# A nanobody against a bacterial HNH endonuclease

The target was an HNH endonuclease from Pseudomonadota, a member of a family of nucleic-acid-cutting enzymes. Its binding site combined helical segments with neighbouring loops.

Target sequence: MTTEMMALPDPYVPSLDTCVFTEDEKAAIAKAIATQKPWDWKPGGAEEANLVAAKVKIRDLHRARHGDRCCYCRFPLHGGGHFIVDPEHVLPKSLAAYRPLAYTVWNLGIACKRCNMQYKRAKIDFVVDAVSAAALQDSANYRLVHPNFDLYKEHISISIEMNDDVTLIKYTKQPGSEKGPYTYDYFNLKEREVGSFDAAQGLDVPDDLGKGAQEAQELARKFGQ

Starting nanobody: QLQLQESGPGLVKPSETLSLTCTVSGGGSIIDVGLWGWIRQPPGKGLEWIGHIFWGGITNYNPSLENRVTISVDTSKNQFSLKLSSVTAADTAVYYCARAGLENPDFDHRGQGTLVTVSS

Modelled complex:
């Protein structure tokens, strides 16, 4: 038997090809992909258990590859709970033509809720060629730093300094990188920096939270329900 | 300029298998991202979705037809096909092959259609 290994440039360890599904897991995935919501399909019984096991393998792989940091902003993800670590589909599963990629490990990573739910969502405007299957695994096909095809620090890096009540955040865009500045802008990483600097100097004073700001926070909480 | 062209027999006997092929041309490739499907229109009736195949090989079929339908792909010929077994006069229709793109399951391209008559 000849197993074709795709020679992807994989800048992270463990490598993507270490994520091996059992035959039962593959069968459950194939059925899930045939549904309209392959990631949310809950068939019950052994099939559901196999999907849960596959998802655990995928999540543990990407947590290890990214050191429990968001694949887009690199801010540490809070540990422990399933609700803290959002799954990230680079090519979104909500677009029908991409449903076959719902359990495809190169199309997955881990992302914070800010990057996933506020900025990226189901957009694909960062994709150069959305249709050619050969292009989908090419680093050059993505304008942002891809979770699996790009080494993050070659494009942009984060520095976080924590002293008691104060957290300072700074991003450094690497010279010559087009993906670094694009990612910085796409996920509005300046907002993370400015907010941390303002808080460190006392500029983000709670008494500046007027009635309008409180209403905006309440609306954001309600949209999260 | 993606082009889809149906081909196959226009007459099929009852109980036999209706077999159609869709040839994709004009810059389109069957391995490109998309859904490749078949729809039909019986005389005097509306369009009926038969099924589709994703660019990765996964198939979805109309439940009313799924026991009789097979959709397959021939990547070397840039073609996909329909087989509908055990046909009756109710399967007489104009058959279209079609493609749907990224954002929704609605077909955004289709062929000109080919009439298939089921008759003795």
């Amino acid at each position: 038997m000849t197993t074709e290994m795709m020679a992807l440039p994989d800048p992270y360890v463990p490598s993507l090809d270490t994520c091996v599904f059992t035959e039962d897991e593959k069968a459950a995935i194939a059925k899930a992909i045939a549904t309209q919501k392959p990631w949310d399909w809950k068939p019950g019984g052994a099939e559901e258990a196999n999907l849960v096991a596959a998802k655990v393998k995928i999540r543990d792989l990407h947590r290890a590859r990214h050191g429990d940091r968001c694949c887009y902003c690199r801010f540490p993800l809070h540990g422990g709970g399933h609700f803290i670590v959002d799954p990230e589909h680079v090519l979104p599963k909500s677009l029908a033509a991409y449903r076959p990629l719902a359990y495809t490990v190169w199309n997955l990573g881990i992302a914070c809720k800010r990057c996933n739910m506020q900025y990226k969502r189901a957009k694909i405007d960062f994709v150069v060629d959305a249709v050619s299957a050969a292009a989908l695994q090419d680093s050059a096909n993505y304008r942002l730093v891809h979770p699996n095809f790009d080494l993050y620090k070659e494009h942009i890096s984060i520095s976080i300094e924590m002293n008691d009540d104060v957290t300072l955040i700074k991003y450094t865009k690497q010279p010559g990188s087009e993906k670094g500045p694009y990612t910085y802008d796409y996920f509005n990483l300046k907002e993370r920096e400015v907010g941390s600097f303002d808080a460190a100097q006392g500029l983000d004073v709670p008494d500046d939270l007027g009635k309008g700001a409180q209403e905006a926070q309440e609306l954001a909480r309600k949209f999260g329900q | 300029q993606l082009q889809l062209q149906e081909s196959g027999p226009g007459l099929v006997k009852p109980s036999e298998t209706l077999s159609l092929t869709c040839t994709v041309s004009g810059g389109g490739s069957i391995i490109d991202v998309g859904l490749w499907g078949w729809i039909r229109q019986p005389p005097g009736k509306g369009l009926e979705w038969i099924g589709h195949i994703f660019w990765g090989g996964i198939t979805n079929y109309n439940p009313s037809l799924e026991n009789r339908v097979t959709i397959s792909v021939d990547t070397s010929k840039n073609q996909f096909s329909l087989k509908l077994s055990s046909v009756t006069a109710a399967d007489t229709a104009v058959y279209y092959c079609a493609r749907a793109g990224l954002e929704n399951p609605d077909f955004d391209h289709r062929g000109q259609g080919t009439l298939v008559t089921v008759s003795s």

All structures and outcomes here were computed, and none was measured. Numbering runs sequentially along each chain and follows no antibody scheme.

The starting nanobody met the target around A96 to L101, A130 to L136, and I33 and A34. Each round introduced one or two mutations into the running best.

## CDR1 and its neighbours

Round 1 changed D to Y at position 32, where the aspartate had rested against target V131. In the predictions, this appeared to compromise binding severely, and the starting design was kept. No reliable bound arrangement emerged, possibly because the ring was too bulky for this spot.

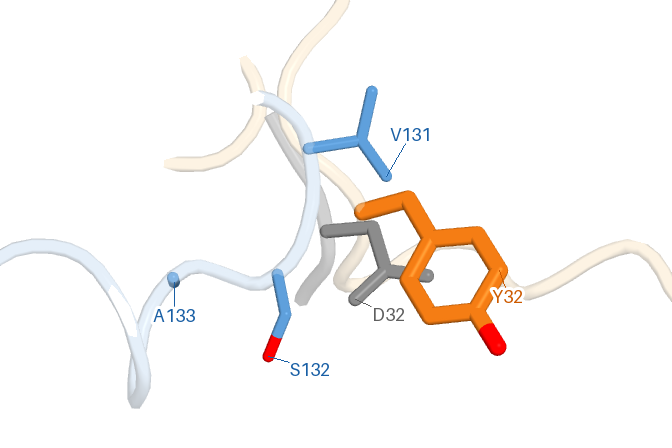
D to Y at position 32 beside target V131, S132 and A133, with the old side chain gray, the new one orange and target residues blue. Dashes in these pictures mark polar contacts in a single prediction; the text counts only contacts that most of the models share.

Round 2 combined V to I at position 33 with W to F at position 55, in CDR2. The valine had touched target A97, Y98 and V131, sharing a backbone hydrogen bond with V131. The tryptophan had hydrogen-bonded to the backbone of target A97 and lain against L101, A133 and L136. Against the running best, the pair was predicted to leave a far poorer binder and was dropped. The complex could not be modelled with confidence. Phenylalanine lacks the indole NH donor, a plausible cause, but the mutations were not separated.

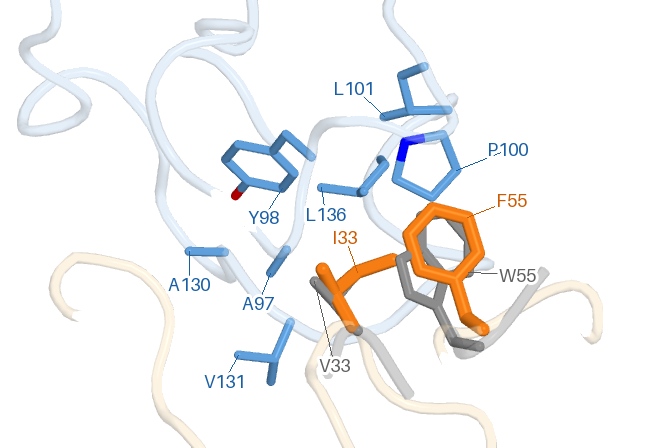
V to I at position 33 and W to F at position 55, with target A97, Y98, L101, V131 and L136.

In round 3, the binder was altered by G to L at position 28, where glycine had made no lasting target contact. Its predicted grip tightened, and the mutation was carried forward. Leucine only grazed target V131, but binder D32 gained a hydrogen bond to the backbone of target A133. Replacing a flexible glycine may have steadied the loop.

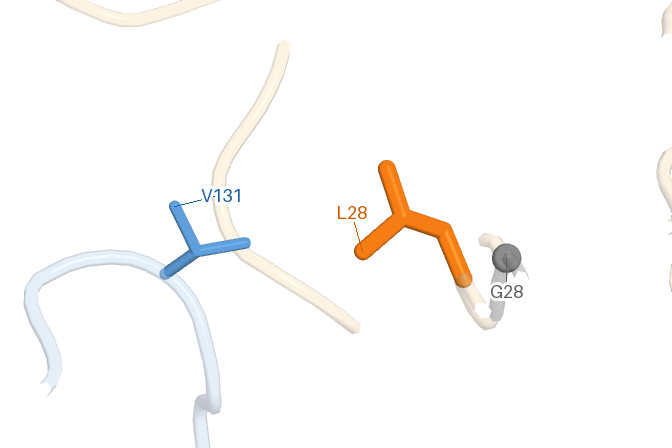
G to L at position 28, with target V131.

Round 4 changed L to I at position 35, which in the running best lay against target A97. The variant was predicted to be a stronger binder and became the running best. Isoleucine touched both A96 and A97, while binder I58 reached target P100 and binder N60 hydrogen-bonded to target R99. Branching nearer the backbone may have fitted these small alanines better and helped CDR2 settle.

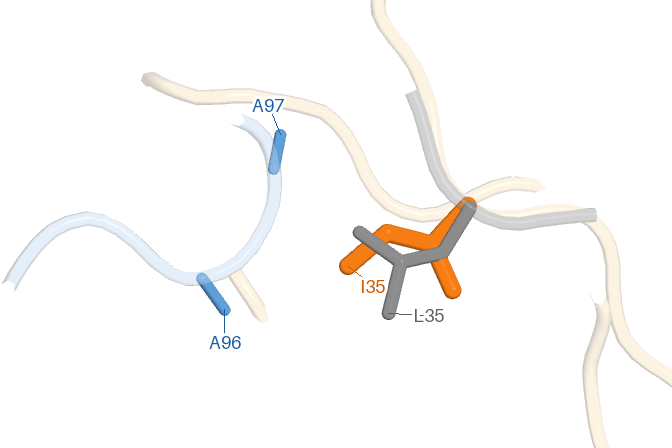
L to I at position 35, with target A96 and A97.

## CDR3 and CDR2 along the target's L95 to L101 stretch

Round 5 paired V to I at position 33 with L to V at position 102. Binder V33 still had its original contacts, and L102 had touched target L95, A97, Y98 and A130. By computation, the pair appeared roughly neutral, and it was not retained. The new isoleucine added target A133 and L136, the shorter V102 lost A97, and binder E103 reached target I124. Gains and losses may have cancelled, or both mutations may have mattered little.

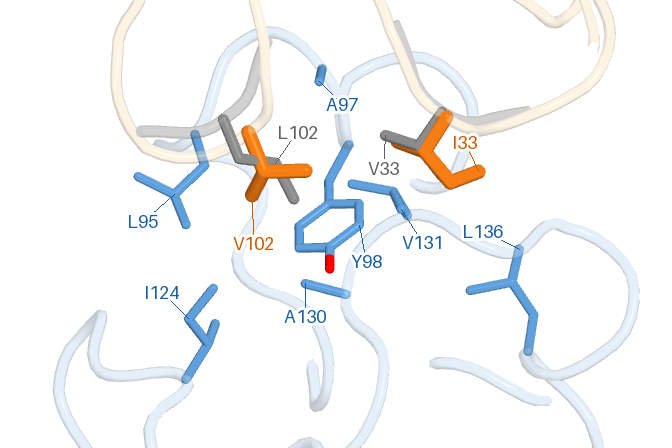
V to I at position 33 and L to V at position 102, with target L95, A97, Y98, A130 and V131.

Round 6 brought G to L at position 56, previously without a persistent contact, and L to I at position 102, which lay against target L95, A97, Y98 and A130. Together they were predicted to leave a better binder than the running best, and both were kept. L56 covered target P100 as binder W55 lost contact with it, and I102 added target V131 to its predecessor's partners. Either gain in nonpolar contact could have accounted for the improvement.

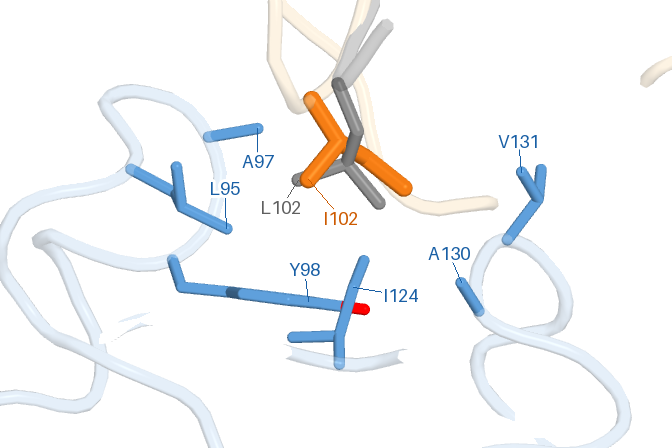
L to I at position 102, with target L95, A97, Y98, I124, A130 and V131.

In round 7, the binder was altered by F to V at position 54, whose ring had rested on target P100. Its modelled grip loosened, so phenylalanine stayed. Valine still reached P100, but binder I102 lost target L95, A97 and A130 while gaining I124. The ring may therefore have helped to seat the whole nanobody.

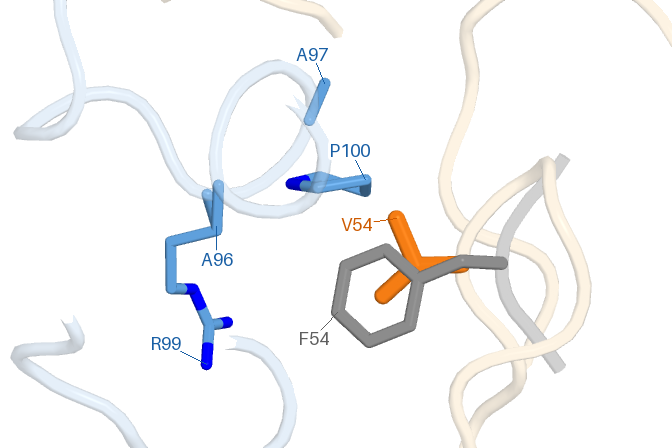
F to V at position 54, with target A96, A97, R99 and P100.

Round 8 replaced the same ring over target P100, with F to K at position 54. This variant was predicted to be a much weaker binder and was discarded. It yielded no dependable complex. Lysine presumably gave up the ring's fit against proline while bringing positive charge near target R99.

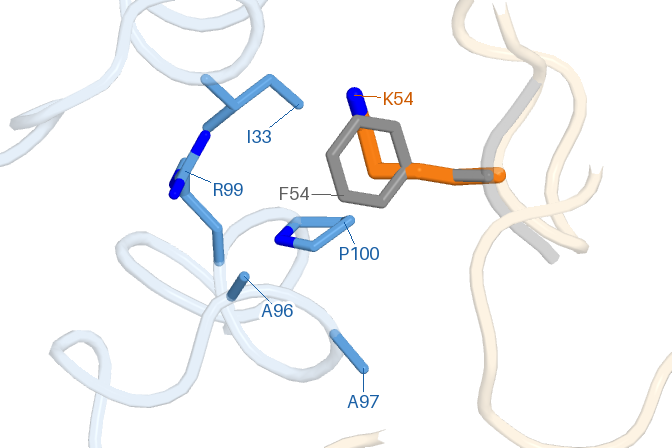
F to K at position 54, laid onto the earlier design's pose, with target I33, A96, A97, R99 and P100.

## Between target A97 and V131

Round 9 changed V to W at position 33, where valine sat among target A97, Y98 and V131. In the calculations, this appeared to compromise binding heavily, and valine remained. The nanobody could not be placed with confidence. A space that had accommodated isoleucine was probably too small for an indole.

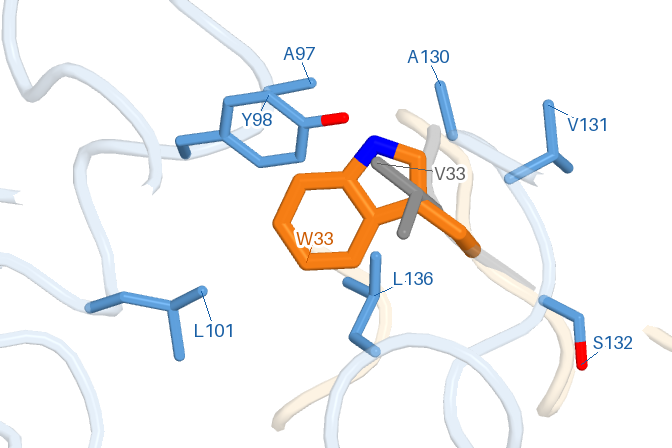
V to W at position 33, with target A97, Y98, L101, V131 and L136.

Round 10 changed G to W at position 101, where the binder's glycine had just brushed target A97. Against the running best, this was predicted to leave a far poorer binder, and it was dropped. Tryptophan lay against target A130 and V131, while binder I102 lost V131. The large ring may have crowded its neighbour or strained a loop shape that depended on glycine.

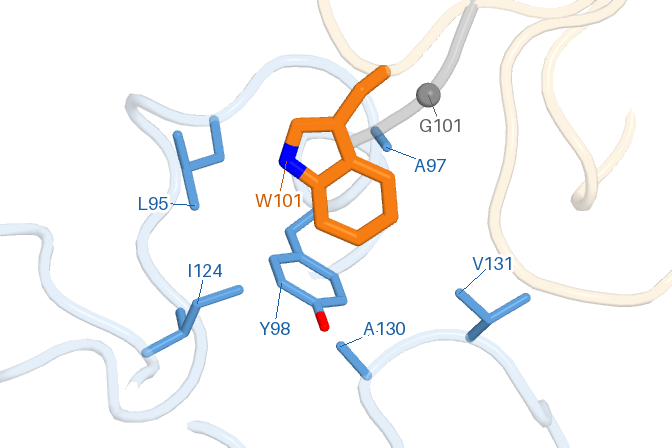
G to W at position 101, with target A97, Y98, A130 and V131.

## Around target P100, L101 and V131

In round 11, the binder was altered by W to F at position 55 and L to I at position 56. W55 had bonded to the backbone of target A97 and touched L101, A133 and L136, while L56 had covered P100. The predicted grip loosened greatly, and neither mutation was kept. I56 still met P100, but F55 retained only L101. As in round 2, losing tryptophan's hydrogen bond and reach seemed the likelier cause, although that mutation was never tested alone.

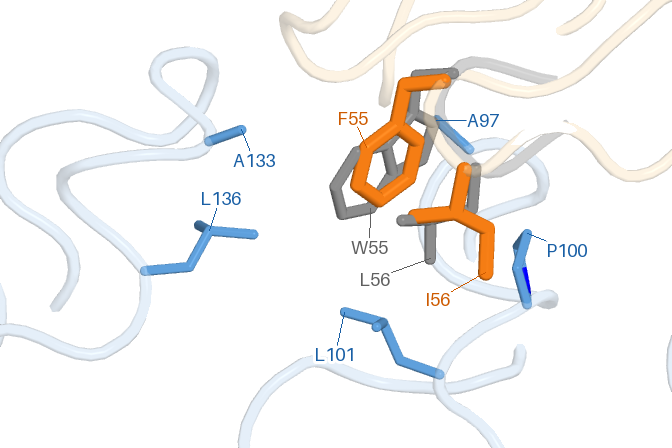
W to F at position 55 and L to I at position 56, with target A97, P100, L101, A133 and L136.

Round 12 changed R to F at binder position 99, where arginine had only skimmed target V131. The variant was predicted to be about as effective as the running best, which stayed in place. Phenylalanine found no stable partner on the target; binder D32 gained target S132, and I102 lost target A97. This position seemed to contribute little directly.

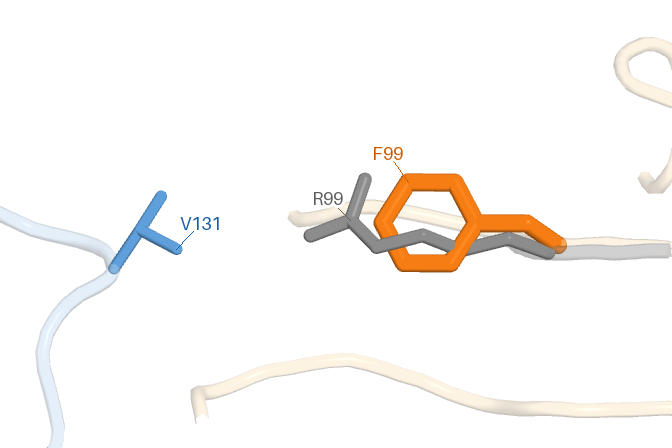
R to F at binder position 99, with target V131.

Round 13 changed L to F at position 56, over target P100. In the predictions, this appeared to compromise binding, so leucine stayed. The ring touched target L101 as well as P100, but binder I102 lost target L95. Extra bulk in CDR2 may have shifted the nanobody at CDR3's expense.

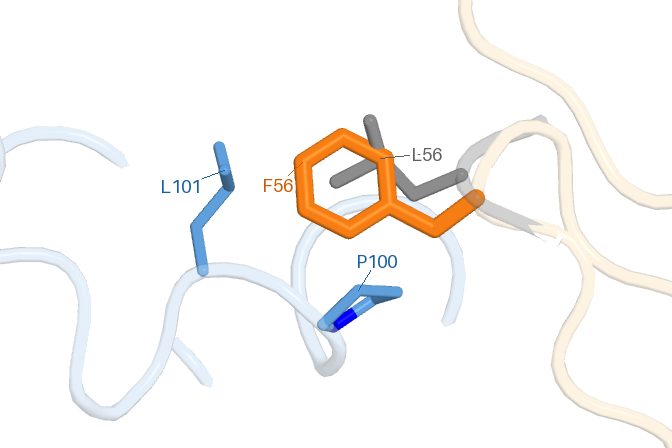
L to F at position 56, with target P100 and L101.

Round 14 combined V to D at position 33 with I to F at position 102. Both old residues had touched target A97, Y98 and V131, and I102 had also met L95 and A130. The variant was predicted to be a much weaker binder and was set aside. No trustworthy bound structure resulted. Burying a charge among nonpolar groups, crowding by the ring, or both could have been responsible.

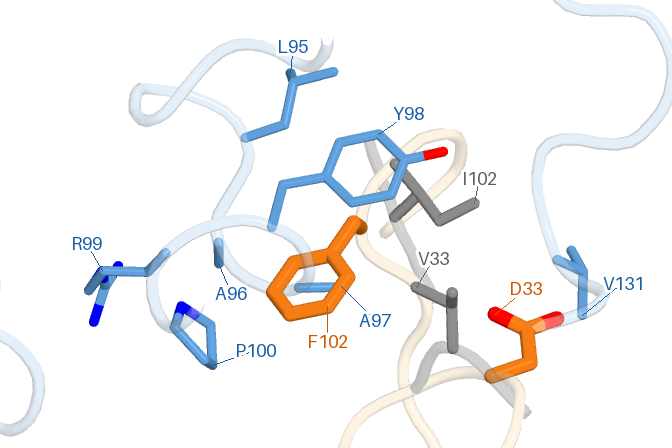
V to D at position 33 and I to F at position 102, laid onto the earlier design's pose, with target L95, A97, Y98 and V131.

## What the target asked of a binder

The overall best was the design from round 6, predicted to bind far better than the start. It carried G to L at positions 28 and 56, and L to I at positions 35 and 102.

Final nanobody: QLQLQESGPGLVKPSETLSLTCTVSGGLSIIDVGIWGWIRQPPGKGLEWIGHIFWLGITNYNPSLENRVTISVDTSKNQFSLKLSSVTAADTAVYYCARAGIENPDFDHRGQGTLVTVSS

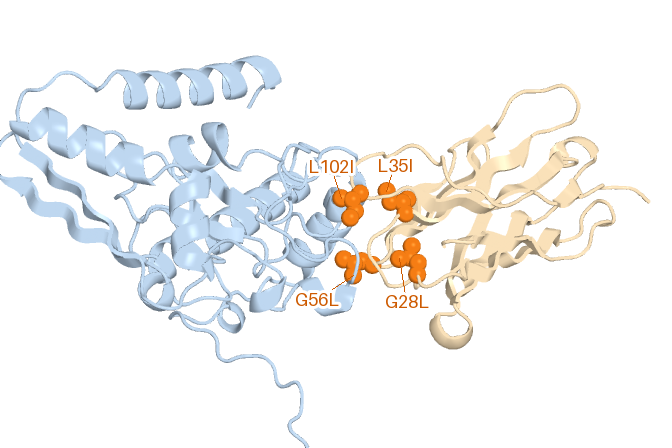
The final complex, with the target pale blue, the binder pale orange and side chains differing from the start as orange spheres.

The predictions favored closely fitted nonpolar side chains around target A97, Y98 and V131: valine or perhaps isoleucine at binder position 33, and isoleucine at 35 and 102. Around target P100 and L101, they favored phenylalanine at 54, tryptophan at 55 and leucine at 56, although L56 and I102 improved the design only as a tested pair. Leucine was preferred to glycine at the peripheral position 28. Hydrogen bonds in the final model went to the target's backbone, from binder D32 to A133, V33 to V131, W55 to A97 and N60 to A34.

The predictions disfavored aromatic bulk at binder positions 32, 33, 56 and 101, and valine or lysine at 54. Paired mutations also cast doubt on aspartate at 33 and phenylalanine at 55 or 102. Overall, they favored side chains that filled the available space without displacing the binder's other contacts.